# Reading a nanobody interface, one variant at a time

The target was a DUF7674 domain-containing protein from Pseudomonadota.

Target sequence: MSAWRRKAIEAAPELSQTIQRSCSAMAAWIELRFSFKQAVKRGDMQQSRRILDYARYCLAAPSAEINTAVVFGFIEHLAEDDVVRSQLPKLISARELKDWRTIMLNHAGEEEIEKLEAALRLK

Starting nanobody, numbered sequentially rather than by an antibody scheme: QVQLVESGGGLVQAGGSLRLSCAASGFTSDDYIVAWFRRAPGKEREFVAAIIIADGTTFYTDSVKGRFTISRDHAKNTVSLQMNSLRPEDTAVYYCAALIIRKDGGRPAAQNYWGQGTRVTVSA

Predicted complex (target, then binder):
Amino acid sequence: MSAWRRKAIEAAPELSQTIQRSCSAMAAWIELRFSFKQAVKRGDMQQSRRILDYARYCLAAPSAEINTAVVFGFIEHLAEDDVVRSQLPKLISARELKDWRTIMLNHAGEEEIEKLEAALRLK
Amino acid sequence: QVQLVESGGGLVQAGGSLRLSCAASGFTSDDYIVAWFRRAPGKEREFVAAIIIADGTTFYTDSVKGRFTISRDHAKNTVSLQMNSLRPEDTAVYYCAALIIRKDGGRPAAQNYWGQGTRVTVSA
């Protein structure tokens, strides 16, 4: 089992079977994105943080394939859902939002990102 | 500013070949990745192939390995996708994308860019 699969399963054990069957890191991140959204919506902050910490790990990884998967499969989608976006101030820092701003604009409007920036400044 | 422009899409018969190009401009270094994605009607966008511009390393989704080749022309700032042995299930809009990752100071930051897409239709 590859290292990225092992780390993904550690981040989301409930998806172990799905991750093991995924044909690529990108396919796995699409499933992790769905799991993250559901965890946020049900208020499971522990699970939400585990998945997000794995995303941070993937973004820092030396592998371009892993970087590509996490950016296009997960990070660019973080602010697209209204409920998830409203909870992001509990999950990401103002510095991370600044670093990820241009990526997130692919799926959220400028106004919604500005509201998120304002919310993070109040913390 | 970074711009990506796809070209080379069209109609081709099954078993045929087509070459897509992505003209990339506005990058300040070779420290980026170019990828091709595709979206078939009614489906989510799926990864096809990518190349690390600095060293030429490539990676592919399983369904295209052996049929598609991604390559770069560093002098012309273009990335190409050579698609051989085309099948009707390769029919999709193909998008060029670029990814810049900055990892200085141990704090990763990323920017991605998308082209507008080029349509590929493979007829039986």
């Amino acid at each position: 089992m590859s290292a990225w699969r092992r780390k993904a399963i550690e981040a989301a054990p409930e998806l172990s079977q799905t991750i093991q069957r995924s044909c690529s890191a990108m396919a796995a991140w699409i499933e992790l994105r769905f799991s993250f959204k559901q965890a946020v919506k049900r208020g499971d902050m522990q699970q939400s943080r585990r998945i997000l910490d794995y995303a941070r790990y993937c973004l820092a990884a030396p592998s371009a394939e892993i970087n590509t998967a996490v950016v296009f499969g997960f990070i660019e989608h973080l602010a697209e859902d209204d409920v998830v976006r409203s909870q992001l101030p509990k999950l990401i820092s103002a510095r991370e939002l600044k670093d990820w701003r241009t990526i997130m604009l692919n799926h959220a409007g400028e106004e919604e990102i500005e509201k998120l920036e304002a919310a993070l400044r109040l913390k | 500013q970074v711009q990506l422009v796809e070209s080379g899409g069209g109609l081709v018969q099954a078993g045929g070949s087509l070459r897509l190009s992505c003209a990339a401009s506005g990058f300040t270094s070779d420290d980026y990745i170019v990828a091709w994605f595709r979206r078939a009607p009614g489906k989510e966008r799926e990864f096809v192939a990518a190349i690390i511009i600095a060293d030429g390393t490539t990676f592919y989704t399983d369904s295209v390995k052996g049929r598609f080749t991604i390559s770069r022309d560093h002098a012309k700032n273009t990335v190409s996708l050579q698609m051989n042995s085309l099948r009707p299930e390769d029919t999709a809009v193909y998008y060029c994308a670029a990814l810049i990752i900055r990892k200085d100071g141990g704090r990763p930051a990323a920017q991605n860019y998308w082209g507008q897409g080029t349509r590929v239709t493979v007829s039986a």

All structures and binding effects described here are computational estimates, and it would take experiments to confirm them.

## CDR3 against the target's helices

The first variant carried L99K in the nanobody's CDR3 loop, where leucine rested against target residues T68, V71 and F72. Computed binding went down sharply. The lysine variant could not be placed reliably on the target, plausibly because burying a charge against such a nonpolar patch is costly. The starting design remained the current lead.

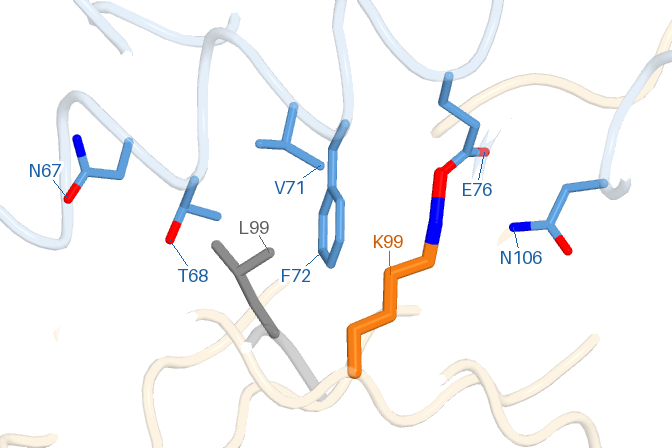
L99K near target T68, V71 and F72, with the old side chain in gray, the new one in orange and target residues in blue. In every panel, a dashed line is a polar contact in that particular model; some don't hold up in repeat predictions, and the text doesn't count them.

Next came A110L and Q111Y together, also in CDR3. The alanine touched target I103, while the glutamine only grazed target T102 and I103. Predicted binding was greatly improved, and this variant became the current lead.

The nanobody shifted on the target, and its L110 reached target V71, W100 and I103, with backbone hydrogen bonds to D99 and T102. The tyrosine merely brushed target T102. A larger side chain filling a hydrophobic hollow is an appealing explanation, although neither mutation was tested alone.

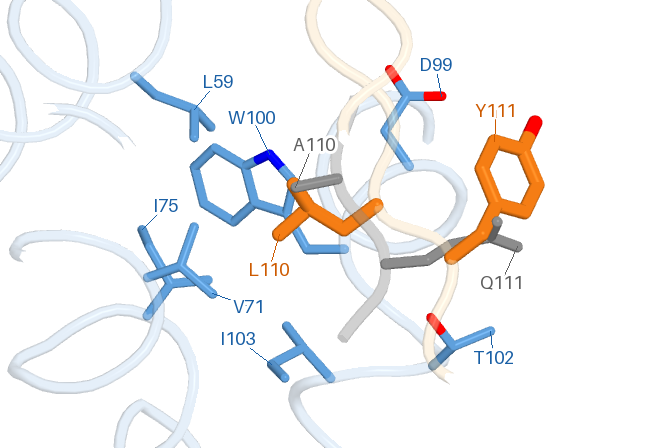
A110L and Q111Y with target V71, D99, W100, T102 and I103.

## Around target residues 64 to 68

In CDR2, I52L changed an isoleucine that lay against target A64 and E65. The calculation strongly disfavored it. Leucine kept only the A64 contact, and framework contacts with target F72 and E76 were lost. The two side chains differ only in branching, so shape may have mattered, but the contacts alone did not explain so large a drop.

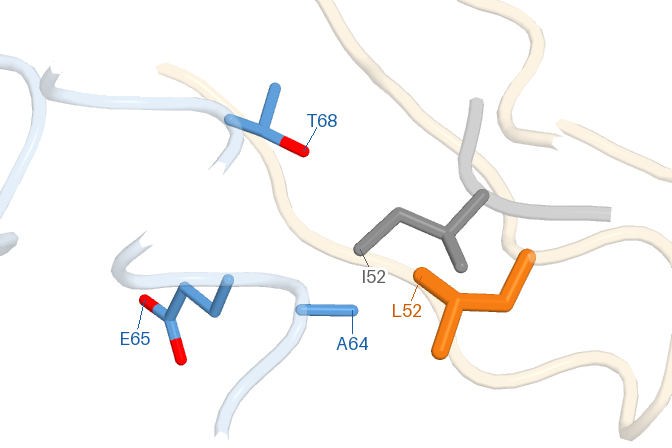
I52L beside target A64, E65 and T68.

I101M replaced a CDR3 isoleucine that leaned on target N67. This variant underperformed the current lead by a wide margin in silico. No dependable bound arrangement emerged, leaving no new contacts to inspect. Perhaps the stiff, branched isoleucine supported the loop in a way that flexible methionine could not.

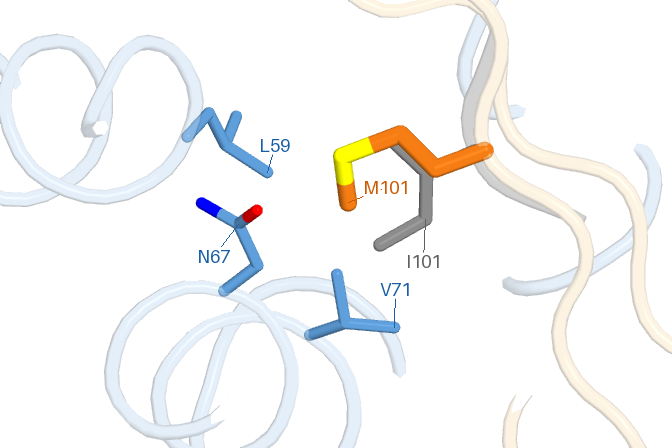
I101M with target L59, N67 and V71.

Another variant combined I52M with A109N. The isoleucine contacted target A64 and E65, and the CDR3 alanine sat against target D99. Predicted binding was much reduced. Methionine retained only A64, and asparagine made little contact with D99. A poorer fit at either site could have been responsible.

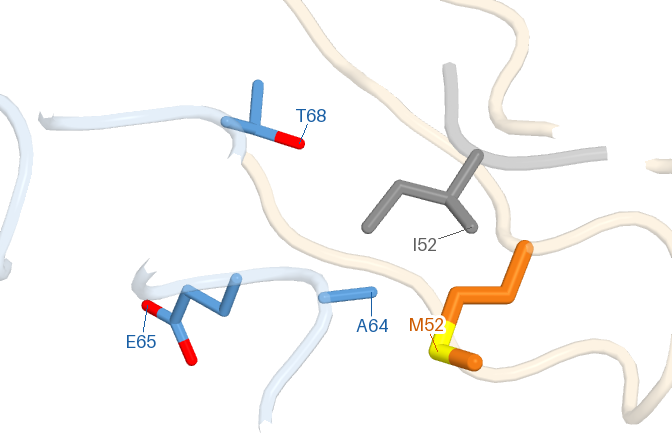
I52M next to target A64, E65 and T68.

## CDR3 near target T102, I103 and N106

A109R and N112H were introduced as a pair. Binder A109 touched target D99, while binder N112 lay against target T102 and I103 and hydrogen-bonded to T102 and N106. Computed binding fell steeply. Arginine stayed beside D99, and histidine contacted target F72 and I103 but made neither hydrogen bond. Losing those bonds may have hurt, though the two mutations' effects could not be separated.

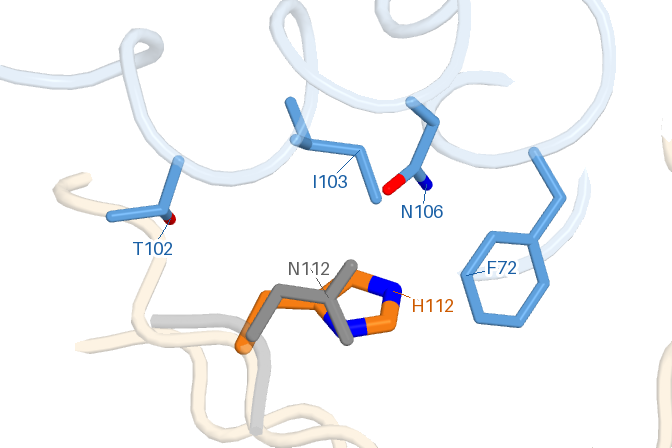
N112H among target F72, T102, I103 and N106.

The following variant paired K103R with N112S. The lysine hydrogen-bonded to target N67 and the backbone of A61, and the asparagine engaged target T102, I103 and N106. Together the mutations were predicted to impair binding. Arginine kept the N67 bond and switched its backbone partner to target L59. Serine held on to I103 and N106 and touched target F72, but lost T102, possibly for lack of reach. This variant alone could not show which change mattered.

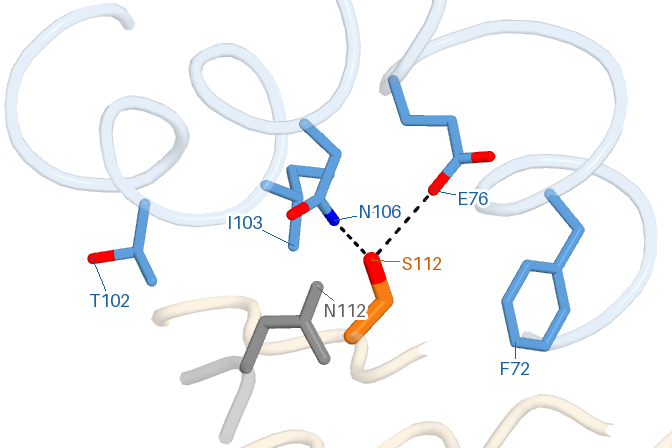
N112S with target F72, E76, T102, I103 and N106.

## Along the CDR2 and CDR3 loops

I52P put a proline in place of the CDR2 isoleucine that met target A64 and E65. Predicted binding was essentially unchanged, and the current lead stayed. Proline touched only A64, but binder I33 and F59 also gained contact with that alanine, and binder R45 formed a salt bridge with target E76. These gains may have offset the contacts lost.

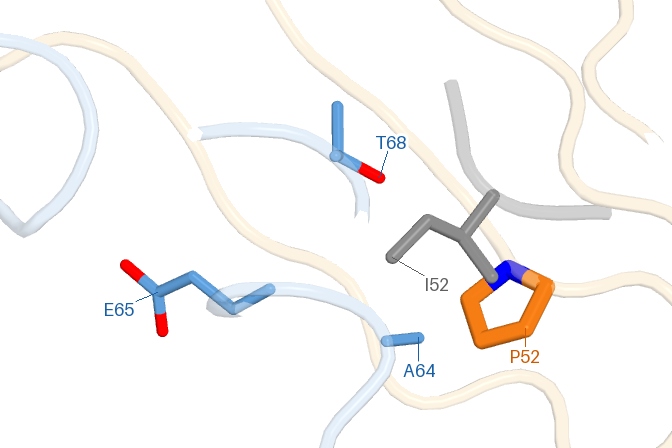
I52P alongside target A64, E65 and T68.

In CDR3, P108V exchanged a proline that rested on target L59 and A60. Computed binding went up, and the mutation joined A110L and Q111Y in the current lead. Valine kept the L59 contact, and its backbone formed a hydrogen bond to target W100. Proline has no backbone NH to donate and restricts the chain's geometry, so replacing it probably made that bond possible while keeping a small nonpolar side chain in place.

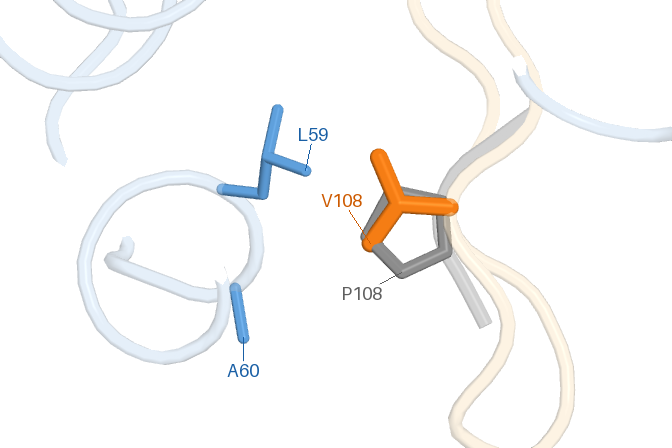
P108V beside target L59 and A60.

D104S altered a CDR3 aspartate that had no lasting contact with the target. The variant performed about as well as the current lead in silico and was not carried forward. Serine found no steady partner either, suggesting that the charge here mattered little to the interface.

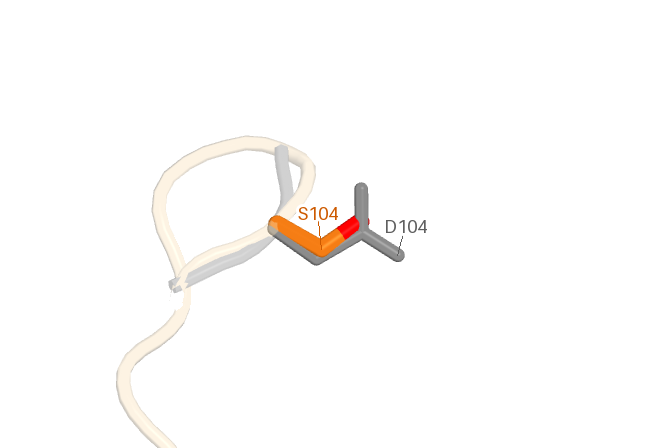
D104S, with no target residue near enough to be drawn.

## CDR2 and target residues 62 to 68

F59S removed a CDR2 aromatic ring that contacted target M26, E65 and T68. It was heavily disfavored by the calculation. Serine reached only E65, and binder F47 and T57 lost their respective contacts with target F72 and E65. A small polar group presumably could not cover the surface that the ring had spanned.

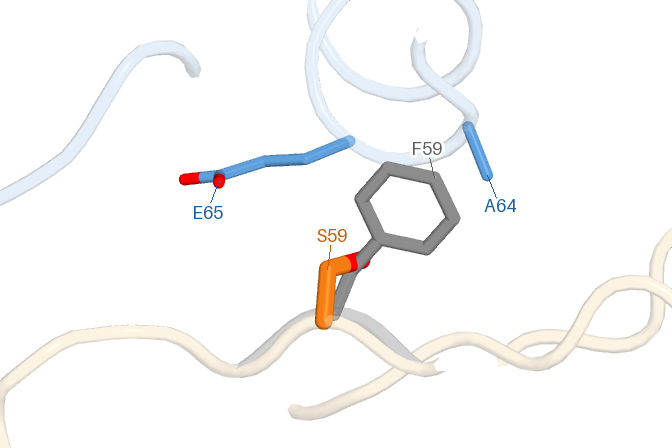
F59S near target A64 and E65, with the old binder laid onto the new pose.

I52R brought a positive charge to the position where isoleucine touched target A64 and E65. Predicted binding was improved, and the mutation entered the current lead. Arginine stayed against A64 and added a hydrogen bond to the backbone of target P62.

Several surrounding contacts rearranged much as they had with proline, including the salt bridge from binder R45 to target E76. The P62 bond set arginine apart from the earlier replacements, so a long side chain tipped with hydrogen bond donors was the likely advantage.

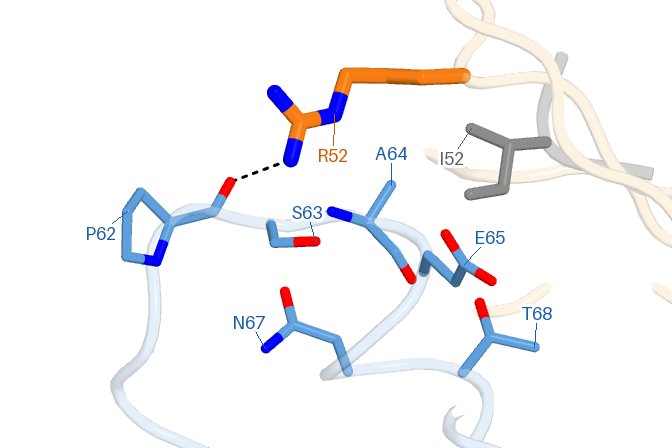
I52R with target P62, S63, A64 and E65.

## CDR3 between target F72 and R95

R107D and N112S were made together. Binder R107 formed a salt bridge with target D99 while lying against the like-charged target R95. Binder N112 touched target I103 and hydrogen-bonded to N106 and the T102 backbone. Computed binding dropped far below that of the current lead.

Aspartate reversed the electrostatics, pairing with R95 but sitting close to the negative D99. Serine kept N106 and traded T102 and I103 for target F72 and E76, while binder V108 lost its bond to target W100. The loop seemed to have settled less favorably, through either mutation or both.

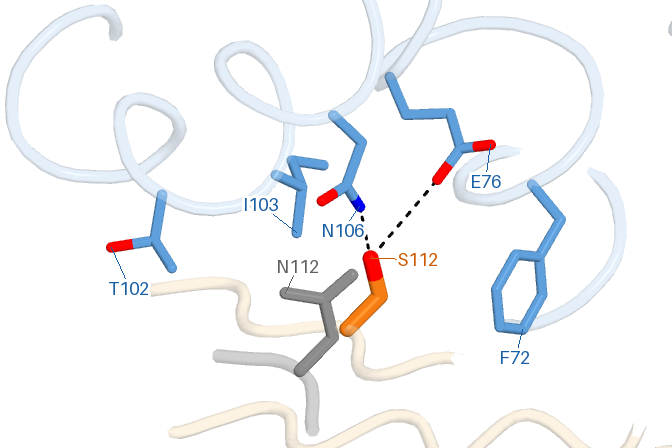
N112S surrounded by target F72, E76, T102, I103 and N106.

L99I moved the branch point of the leucine that nestled against target V71 and F72. It was predicted to impair binding severely. Isoleucine touched the same two residues, so the contacts did not account for the result. Branching closer to the backbone may have strained the local packing.

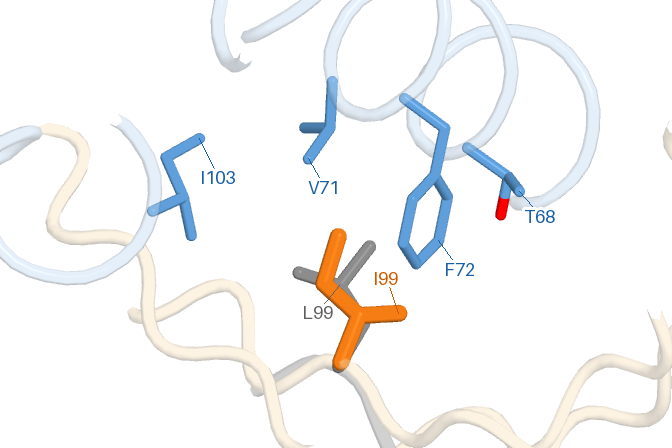
L99I facing target T68, V71, F72 and I103.

R107N neutralized the arginine that lay against target R95 and paired with target D99. Predicted binding held roughly steady, and the current lead kept its arginine. Asparagine still touched R95, but both the salt bridge and the nearby repulsion were gone. The two may have nearly cancelled each other.

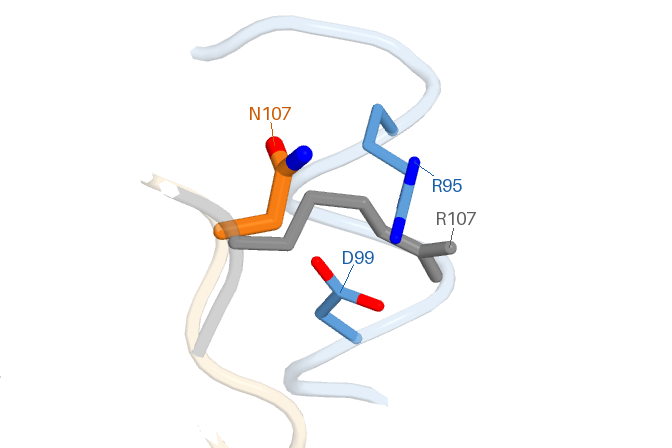
R107N with target R95 and D99.

## The target's P62 loop and adjoining helices

R52E reversed the charge of the CDR2 arginine that contacted target A64 and bonded to the P62 backbone. The variant markedly underperformed in silico. Glutamate kept A64 but lost the hydrogen bond, and binder N112 lost its bond to target T102. Glutamate cannot donate to a backbone carbonyl, and its charge may also have been unwelcome near target E65.

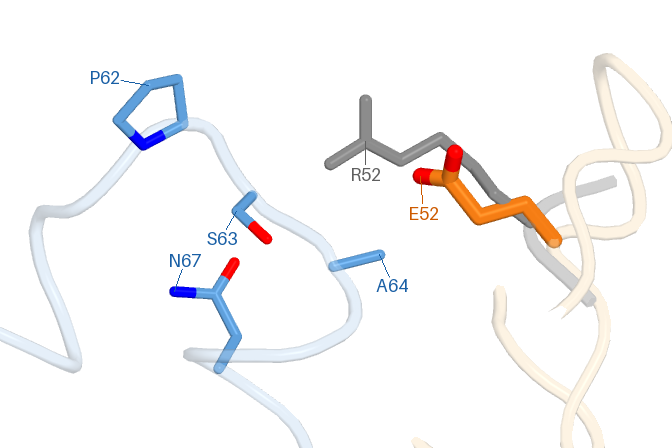
R52E near target P62, S63, A64 and N67.

L99Y placed an aromatic ring where leucine met target V71 and F72. Predicted binding was greatly reduced. Tyrosine kept both contacts, reached target I103 and hydrogen-bonded to target E76 and N106. Elsewhere, however, binder R45 lost its salt bridge to E76, and binder I33 and D62 parted from target A64 and C23. The bulky ring may have gained its local contacts at the expense of the wider fit.

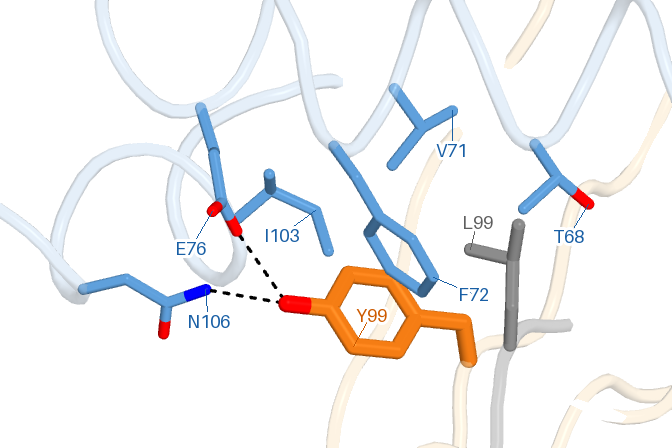
L99Y among target V71, F72, E76, I103 and N106.

K103R was then made on its own. In the current lead, this lysine lay against target A60 and hydrogen-bonded to the backbones of target L59, A60 and A61. Computed binding was about the same, so lysine was retained. Arginine bonded to L59, A61 and target N67, apparently a comparable arrangement. This pointed toward N112S as the cause of the earlier pair's decline, although the lead had changed in between.

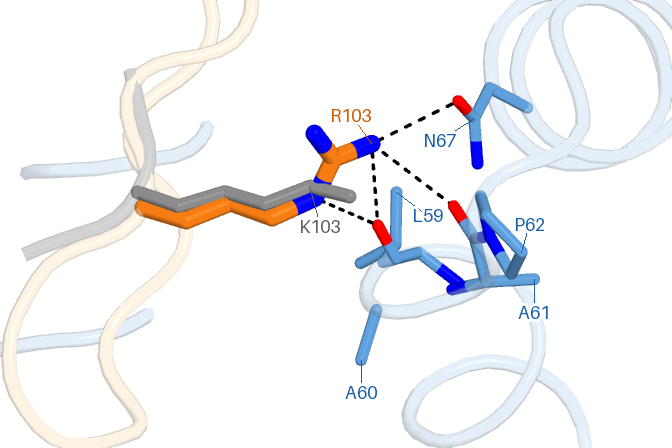
K103R beside target L59, A60, A61 and N67.

## The whole interface

The best design carried I52R, P108V, A110L and Q111Y, and its predicted binding was far better than that of the starting nanobody.

Final sequence: QVQLVESGGGLVQAGGSLRLSCAASGFTSDDYIVAWFRRAPGKEREFVAAIRIADGTTFYTDSVKGRFTISRDHAKNTVSLQMNSLRPEDTAVYYCAALIIRKDGGRVALYNYWGQGTRVTVSA

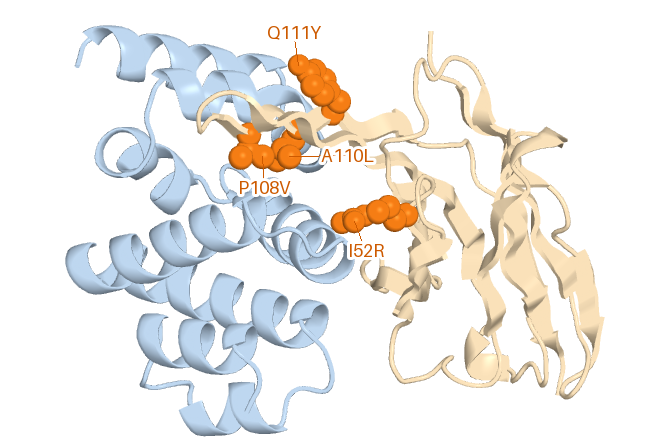
The final complex, with the target in pale blue, the binder in pale orange and the side chains that differ from the start as orange spheres.

The predictions favored closely fitted aliphatic side chains on the hydrophobic surface formed by target L59, V71, F72, W100 and I103. Binder position 99 preferred leucine over charged, aromatic and differently branched alternatives. Leucine at 110 spanned much of this surface, though its benefit was seen only together with Y111. At 108, valine was favored over proline and allowed a backbone hydrogen bond. Framework residues F37, F47 and W114 completed the modelled packing against target F72 and M26 but were never varied.

Along target residues 59 to 68, the calculation favored keeping the binder's aromatic F59 and branched I101, and offering long hydrogen bond donors to the target's backbone: arginine at 52, and lysine or arginine at 103. Asparagine was the safest choice at binder position 112, since every variant replacing it fared worse, albeit always with a second mutation. Binder positions 104 and 107 tolerated serine and asparagine, respectively.

The predictions argued against leucine or glutamate at binder position 52, serine at 59, methionine at 101 and each replacement tried at 99. On this target, neither a conservative swap nor a side chain with extra contacts guaranteed that computed binding would hold.